The target is molybdopterin-guanine dinucleotide biosynthesis protein B from Aquificaceae, possibly a single domain of it. The site comprises a helix near the C-terminus, the strand and loops around it, and the edge of an earlier helix. The binder is a 114-residue nanobody, numbered sequentially rather than by an antibody convention. All structures and binding effects described here are predicted by computation, and none is measured.

Target sequence: MKVIAFVGKHNVGKTTLIERLIPKLKEKGYRVCYLKHDPKGHGVTDKEGSDTHRISKLVEKLALLSPNRVTYWEWGEFKPLEIVKRFFSDCDIVILEGFKWEEEIPKISVGKVDAKNVILTVDRETPLEDIIKVIESLEDMV

Starting nanobody sequence: QVQLQESGGGLVQAGGSLRLSCAASGSDISNAVAGWYRQAPGKQREFVAISLRSLTNVAGSVKGRFTISRDNAKNTVYLQMNSLEPEDTAVYYCNVNLGKTNYWGQGTQVTVSA

Predicted complex (target, then binder):
Amino acid sequence: MKVIAFVGKHNVGKTTLIERLIPKLKEKGYRVCYLKHDPKGHGVTDKEGSDTHRISKLVEKLALLSPNRVTYWEWGEFKPLEIVKRFFSDCDIVILEGFKWEEEIPKISVGKVDAKNVILTVDRETPLEDIIKVIESLEDMV
Amino acid sequence: QVQLQESGGGLVQAGGSLRLSCAASGSDISNAVAGWYRQAPGKQREFVAISLRSLTNVAGSVKGRFTISRDNAKNTVYLQMNSLEPEDTAVYYCNVNLGKTNYWGQGTQVTVSA
């Protein structure tokens, strides 16, 4: 399993680059998974006041089973690589968005940004093929 | 299929320079991802430099001091190391990725004395 994070300043097109990259990786036969860092906790993953939102305040773990989807919530303190190993062990490539300060995770920077372990800086003109070759060059993470 | 031979390591005083070479045989590496990694005793192997065609980068800790380059005619990748510091002491490994396969050199010791 190869693990790579994309980092960059707010609104520099990180998510857009990832959205363009994932289909190309899947065309090459890779199973691709994604984890996003939300350090300020502003992400909205449930509706305020819903049944699941109200129950979430009472339980240790919560899941919602839909016809072809499961949504899982767990609370606590987690490391990103712990989450990757726990949930994405069947993936070939795990794309992280964020996690600037995680020294063990190699990063591709979209534009200049202060982050640890940046192996490559790219922009909108960088060919996707080159980014893919760099990802393919990573050692597998156990 | 690809063999990598590293050279240019050794003992150098702080502030000195070394140039590491990685000569590839068995396949042309002109369009391969090539790089340098290093491992100090008791530490994990860490990224130093990467090259893919004209695209290059070095780790933040060596920026402005280390430069990666290629001579495609010689099928060789270089690491120019300037302003060496004792914390640069490590075994330096050449890496080439070709056809989704990673090839590694044997490593060359760099020792920087105070």

In the starting model, the nanobody's Val33 in CDR1 and Ile50, Leu52 and Arg53 in CDR2 face the target helix between Asp130 and Ser137. Its Phe47 and Asn57 meet the target's Val118 to Leu120 stretch. Asn97, Lys100 and Asn102 in CDR3 gather around the target's Glu136 and Ser137, while framework Arg45 pairs with the target's Glu139. Every substitution is made in the nanobody, and each mutant is compared with the template, the best design up to that point.

The first mutant changes valine 33 to serine and asparagine 102 to tyrosine, and the modelled interaction becomes much weaker. In the template, Val33 rests against the target's Lys133 and Ser137, and Asn102 hydrogen-bonds to the Ser137 backbone. The mutant cannot be placed reliably on the target, so its contacts are unknown and neither substitution can be singled out.

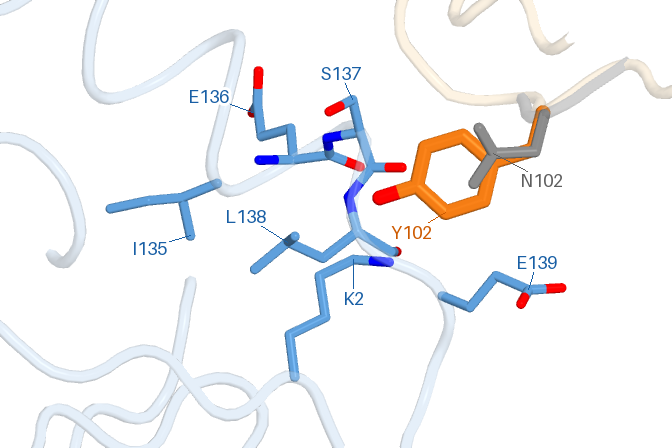
Asparagine 102 to tyrosine, laid onto the template's pose near target Glu136 to Glu139, with the old side chain gray, the new one orange and target residues blue. Dashes in these pictures mark polar contacts in a single prediction; only those that persist from model to model count as bonds in the text.

Changing leucine 52 to valine together with leucine 98 to valine strengthens the modelled interaction. Val52 keeps the contacts with the target's Asp130 and Lys133 and adds Val134, while the backbone of the nanobody's Asn31 gains a hydrogen bond to Lys133. Position 98 has no steady target contact before or after. A shorter side chain at 52 may let the loops settle closer to the helix, but the credit belongs to the pair. This mutant becomes the template.

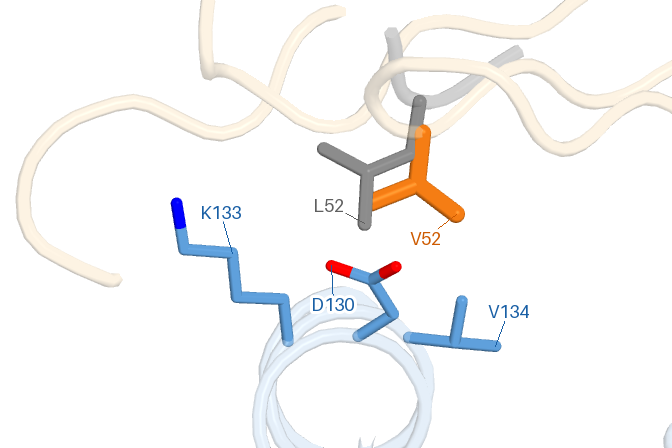
Leucine 52 to valine, with target Asp130, Lys133 and Val134.

With valine 33 to alanine and leucine 55 to alanine, the modelled interaction weakens sharply. Val33 touches the target's Lys133, Val134 and Ser137, whereas Ala33 reaches only Lys133, and Ala55 gives up the leucine's contact with target Leu120. The nanobody's Lys100 also loses its hydrogen bond to target Tyr30 and its salt bridge to Glu136. Both substitutions remove nonpolar surface, a likely cost that new contacts from the nanobody's Arg45 and Asn97 do not offset.

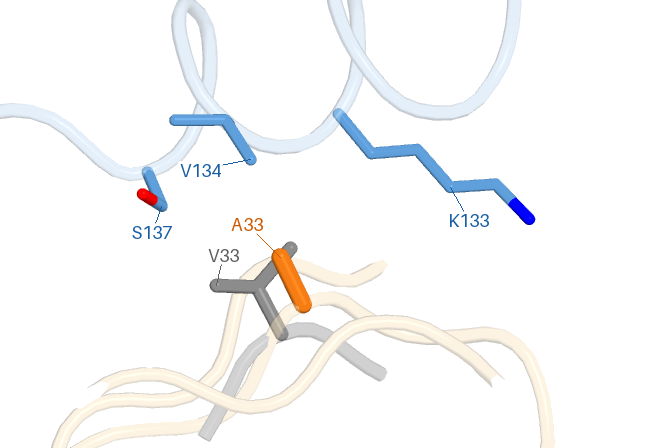
Valine 33 to alanine, with target Lys133, Val134 and Ser137.

Leucine 55 to lysine gives a far weaker modelled interaction. The lysine still lies against the target's Leu120 and adds a hydrogen bond to the Thr121 backbone. Other contacts shift in both directions, with the nanobody's Asn57 leaving Leu120 and its Lys100 losing the bond to Tyr30. The target's exposed leucine probably prefers a substantial nonpolar partner to a flexible, charged one.

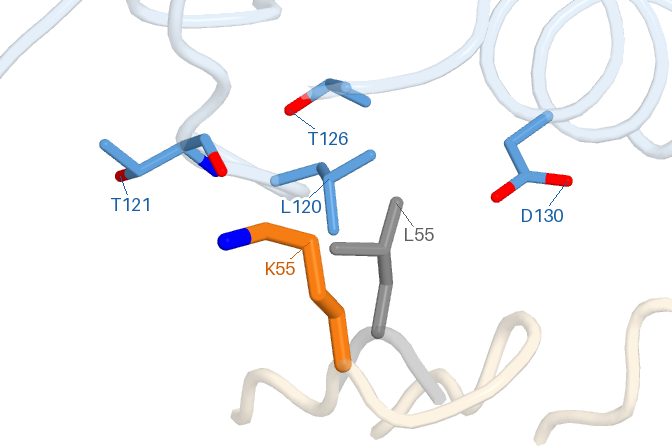
Leucine 55 to lysine, with target Leu120, Thr121, Thr126 and Asp130.

The modelled interaction is much weaker when asparagine 102 is changed to aspartate. No dependable pose emerges. Aspartate has nearly the shape of asparagine but lacks a side-chain hydrogen-bond donor, so it may be unable to keep the bond to the target's Ser137 backbone. It also brings negative charge toward the target's Glu136 and Glu139.

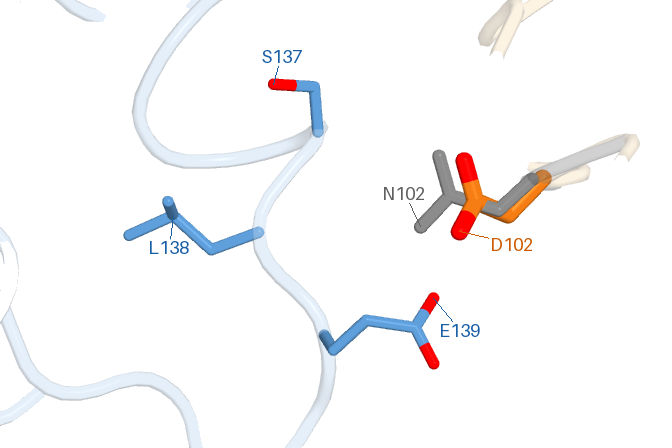
Asparagine 102 to aspartate, laid onto the template's pose beside target Ser137, Leu138 and Glu139.

Asparagine 97 to serine, combined with asparagine 102 to lysine, also weakens the modelled interaction greatly. Ser97 preserves the contact with the target's Ser137. Lys102 touches Ser137 but moves its backbone hydrogen bond to Leu138, and it comes close to the like charge of the target's Lys2. The nanobody's Lys100 loses its bonds to Tyr30 and Glu136. Repulsion and a displaced CDR3 could both contribute, and the two substitutions cannot be separated.

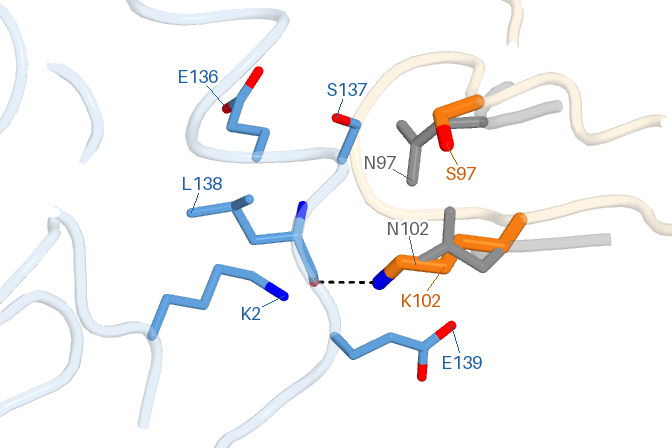
Asparagine 102 to lysine and asparagine 97 to serine, with target Lys2 and Glu136 to Glu139.

For valine 52 to isoleucine with asparagine 97 to aspartate, the result is a much weaker modelled interaction. Ile52 meets the same target residues as the valine, Asp130, Lys133 and Val134. Asp97 stays against the target's Ser137 and gains a hydrogen bond to its backbone, while the nanobody's Lys100 packs less well against Glu136. These modest differences do not explain so large a loss.

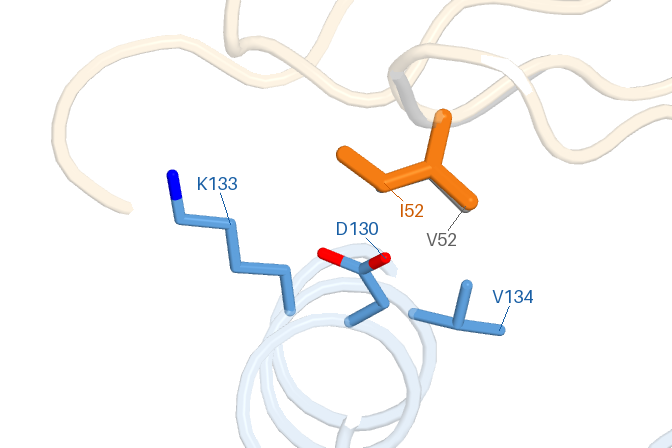
Valine 52 to isoleucine, with target Asp130, Lys133 and Val134.

Asparagine 102 to glutamine makes the modelled interaction weaker. The amide is retained on a longer side chain, and it now bonds to the backbone of the target's Glu136 and Leu138 instead of Ser137. The nanobody's Lys100 again loses its bonds to Tyr30 and Glu136. Reach therefore appears to matter here as well as chemistry.

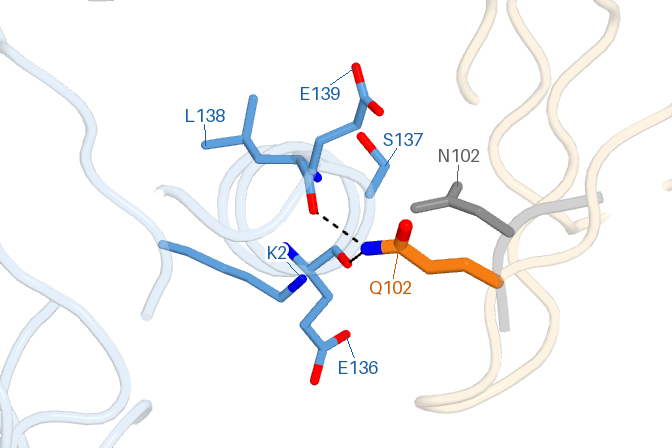
Asparagine 102 to glutamine, with target Lys2 and Glu136 to Glu139.

On its own, asparagine 97 to aspartate weakens the modelled interaction severely. This substitution is thus sufficient for a loss like that seen alongside Ile52. Asp97 keeps its contact with the target's Ser137 and adds a hydrogen bond to that residue's backbone, so the contacts alone suggest a gain. A plausible cost is that of partly burying a negative charge near the target's Glu136.

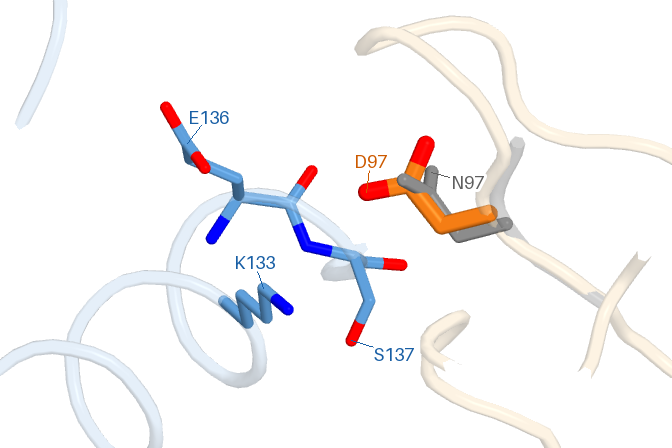
Asparagine 97 to aspartate, with target Lys133, Glu136 and Ser137.

When isoleucine 50 becomes glycine, the modelled interaction gets weaker. The isoleucine lies against the target's Val134, and glycine makes no steady contact in its place. The salt bridge from the nanobody's Arg45 to target Glu139 also disappears. Removing the side chain probably leaves a gap over a nonpolar patch of the helix.

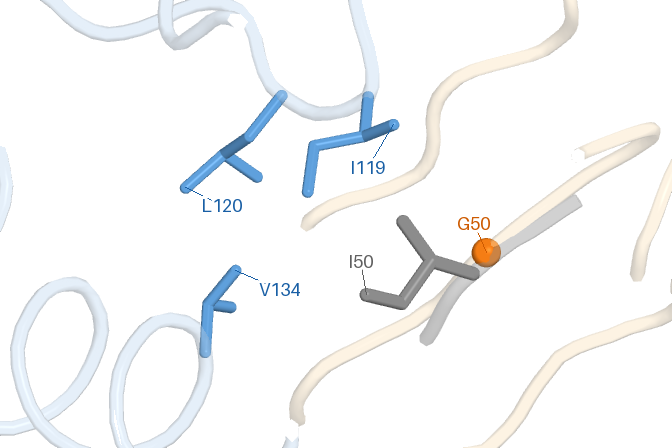
Isoleucine 50 to glycine, with target Ile119, Leu120 and Val134.

A weaker modelled interaction also follows from isoleucine 50 to valine. Although only one carbon shorter, valine loses the contact with the target's Val134 and merely grazes Ile119 and Leu120. The nanobody's Lys100 loses its salt bridge to Glu136 as well. Nonpolar character seems insufficient at position 50 without the length to reach Val134.

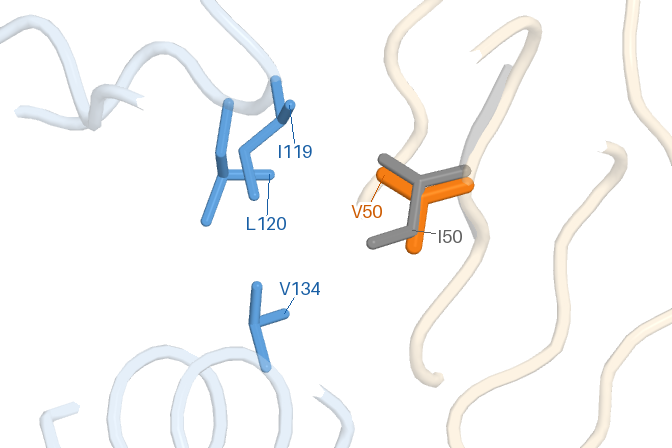
Isoleucine 50 to valine, with target Ile119, Leu120 and Val134.

The mutant with valine 33 to isoleucine and asparagine 97 to valine has a far weaker modelled interaction. Both original residues touch the target's Ser137, and Val33 also meets Lys133 and Val134. The mutant's position on the target is too uncertain to assign contacts. Crowding at 33 or loss of the amide at 97 could be responsible, and neither is isolated.

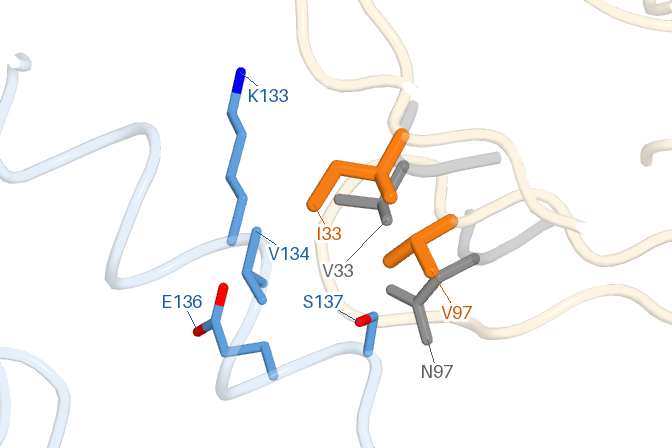
Valine 33 to isoleucine and asparagine 97 to valine, with target Lys133, Val134, Glu136 and Ser137.

Replacing asparagine 102 with threonine weakens the modelled interaction. Threonine only brushes the target's Glu136 and Ser137, and the hydrogen bond to the Ser137 backbone is gone. The nanobody's Lys100 trades its contacts with Tyr30 and Glu136 for a bond to the Lys28 backbone, and its Arg53 and Asn97 gain contacts too. Together with the other substitutions at 102, this suggests that asparagine offers the particular length and donor group that this end of the helix accepts.

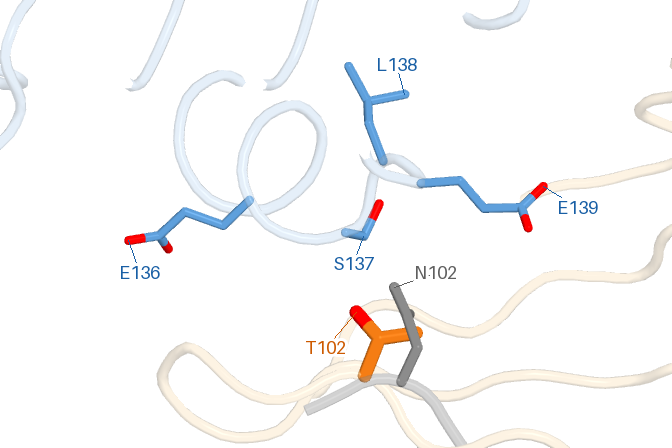
Asparagine 102 to threonine, with target Glu136 to Glu139.

Alanine 32 to aspartate with valine 52 to leucine leaves the modelled interaction essentially unchanged. Neither residue at 32 contacts the target steadily. The restored Leu52 keeps the target's Asp130 and Lys133 but loses Val134, and the nanobody's Lys100 loses its salt bridge to Glu136. Unless Asp32 compensates, these contacts matter little, which cautions against crediting the earlier gain to Val52 alone. The template is retained.

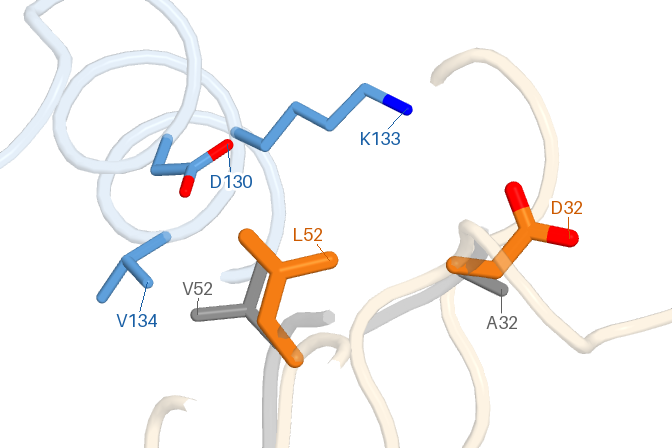
Valine 52 to leucine and alanine 32 to aspartate, with target Asp130, Lys133 and Val134.

With asparagine 57 to isoleucine, the modelled interaction becomes far weaker. Asn57 hydrogen-bonds to the backbone of the target's Val118 and Ile119 and rests against Ile119 and Leu120. The mutant finds no reliable placement. Despite the nonpolar neighbours, a rigid, branched side chain may fit poorly against this stretch of exposed backbone.

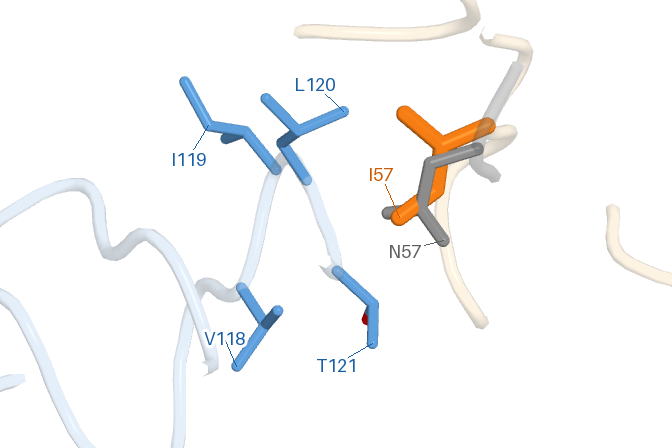
Asparagine 57 to isoleucine, with target Val118 to Thr121.

Asparagine 57 to glycine makes the modelled interaction stronger. Glycine gives up the hydrogen bonds to the target's Val118 and Ile119 and keeps only a glancing contact with Ile119 and Leu120. The contacts do not account for the gain, although removing the side chain may relieve crowding or let the nanobody's backbone relax. This mutant becomes the template.

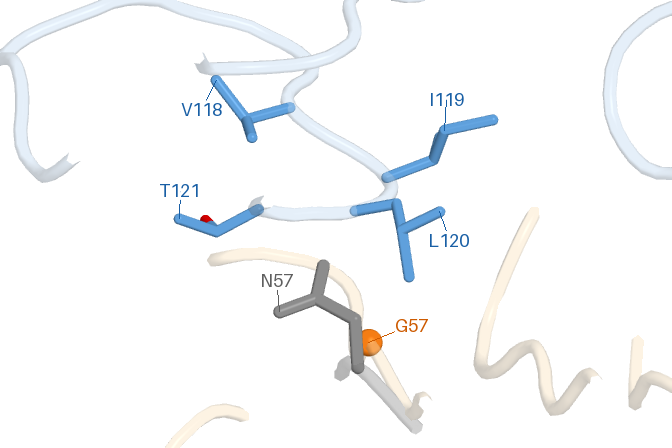
Asparagine 57 to glycine, with target Val118 to Thr121.

The combination of arginine 53 to serine and glycine 57 to glutamate produces no appreciable change in the modelled interaction. Ser53 replaces salt bridges to the target's Glu129 and Asp130 with a hydrogen bond to Asp130, and it removes a positive charge from beside Lys133. Glu57 lies along the target's Val118 to Leu120 and hydrogen-bonds to Thr121, while the nanobody's Arg45 loses its bridge to Glu139. Gains and losses may cancel, and a long, flexible side chain evidently can fit at 57. The template stays as it is.

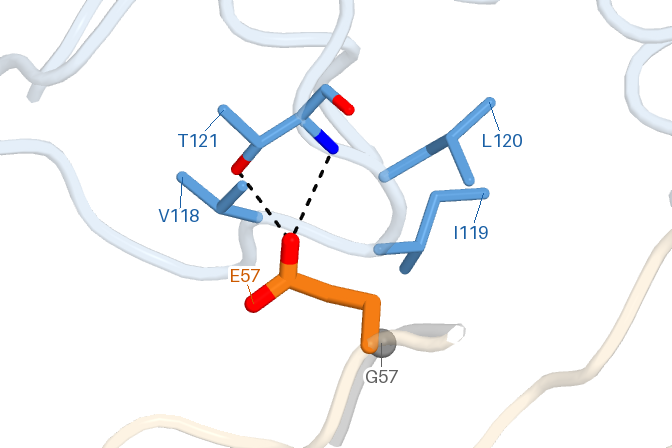
Glycine 57 to glutamate, with target Val118 to Thr121.

Changing lysine 100 to tryptophan weakens the modelled interaction. Both residues lie against the target's Glu136, and tryptophan removes the like-charge approach to the target's Lys28. That apparent relief brings no benefit, perhaps because a flexible positive side chain suits the acidic Glu136 better than a bulky neutral ring does.

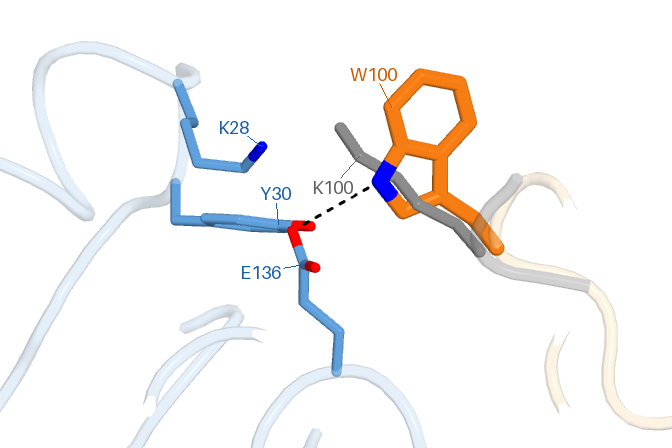
Lysine 100 to tryptophan, with target Lys28, Tyr30 and Glu136.

The best design overall carries leucine 52 to valine, asparagine 57 to glycine and leucine 98 to valine. Its interface is predicted with confidence, and its modelled interaction is far stronger than that of the starting nanobody.

Final nanobody sequence: QVQLQESGGGLVQAGGSLRLSCAASGSDISNAVAGWYRQAPGKQREFVAISVRSLTGVAGSVKGRFTISRDNAKNTVYLQMNSLEPEDTAVYYCNVNVGKTNYWGQGTQVTVSA

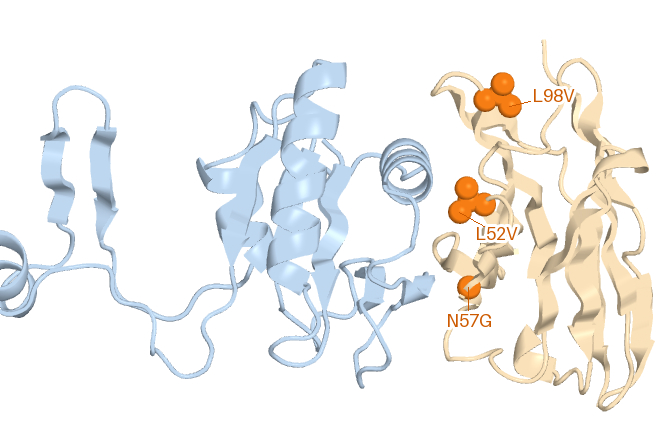
The final complex, with the target pale blue, the nanobody pale orange and the side chains that differ from the start as orange spheres.

The predictions favor a binder that covers the target helix from Asp130 to Ser137 with closely fitted nonpolar side chains. In this nanobody, that means an isoleucine at 50 long enough to reach Val134, valine or leucine at 52, and valine at 33, although position 33 is only ever changed alongside another. Beside the helix, the nanobody's Leu55 and Phe47 cover the target's Leu120 and Ile119. Glycine is favored at 57, and glutamate is tolerated there in company with Ser53.

Around the target's Ser137, the predictions favor neutral asparagines at 97 and 102, with Asn102 bonding to the target backbone, and lysine over tryptophan at 100. The nanobody's Arg45 and Arg53 pair with acidic target residues at the margins, although those salt bridges can be lost without net cost when other contacts form. The substitutions to avoid are aspartate at 97 or 102, a longer or shorter side chain at 102, lysine at 55, isoleucine at 57 and a smaller residue at 50. At this site, an added hydrogen bond is a poor guide to predicted affinity, and side-chain fit and charge appear to matter more.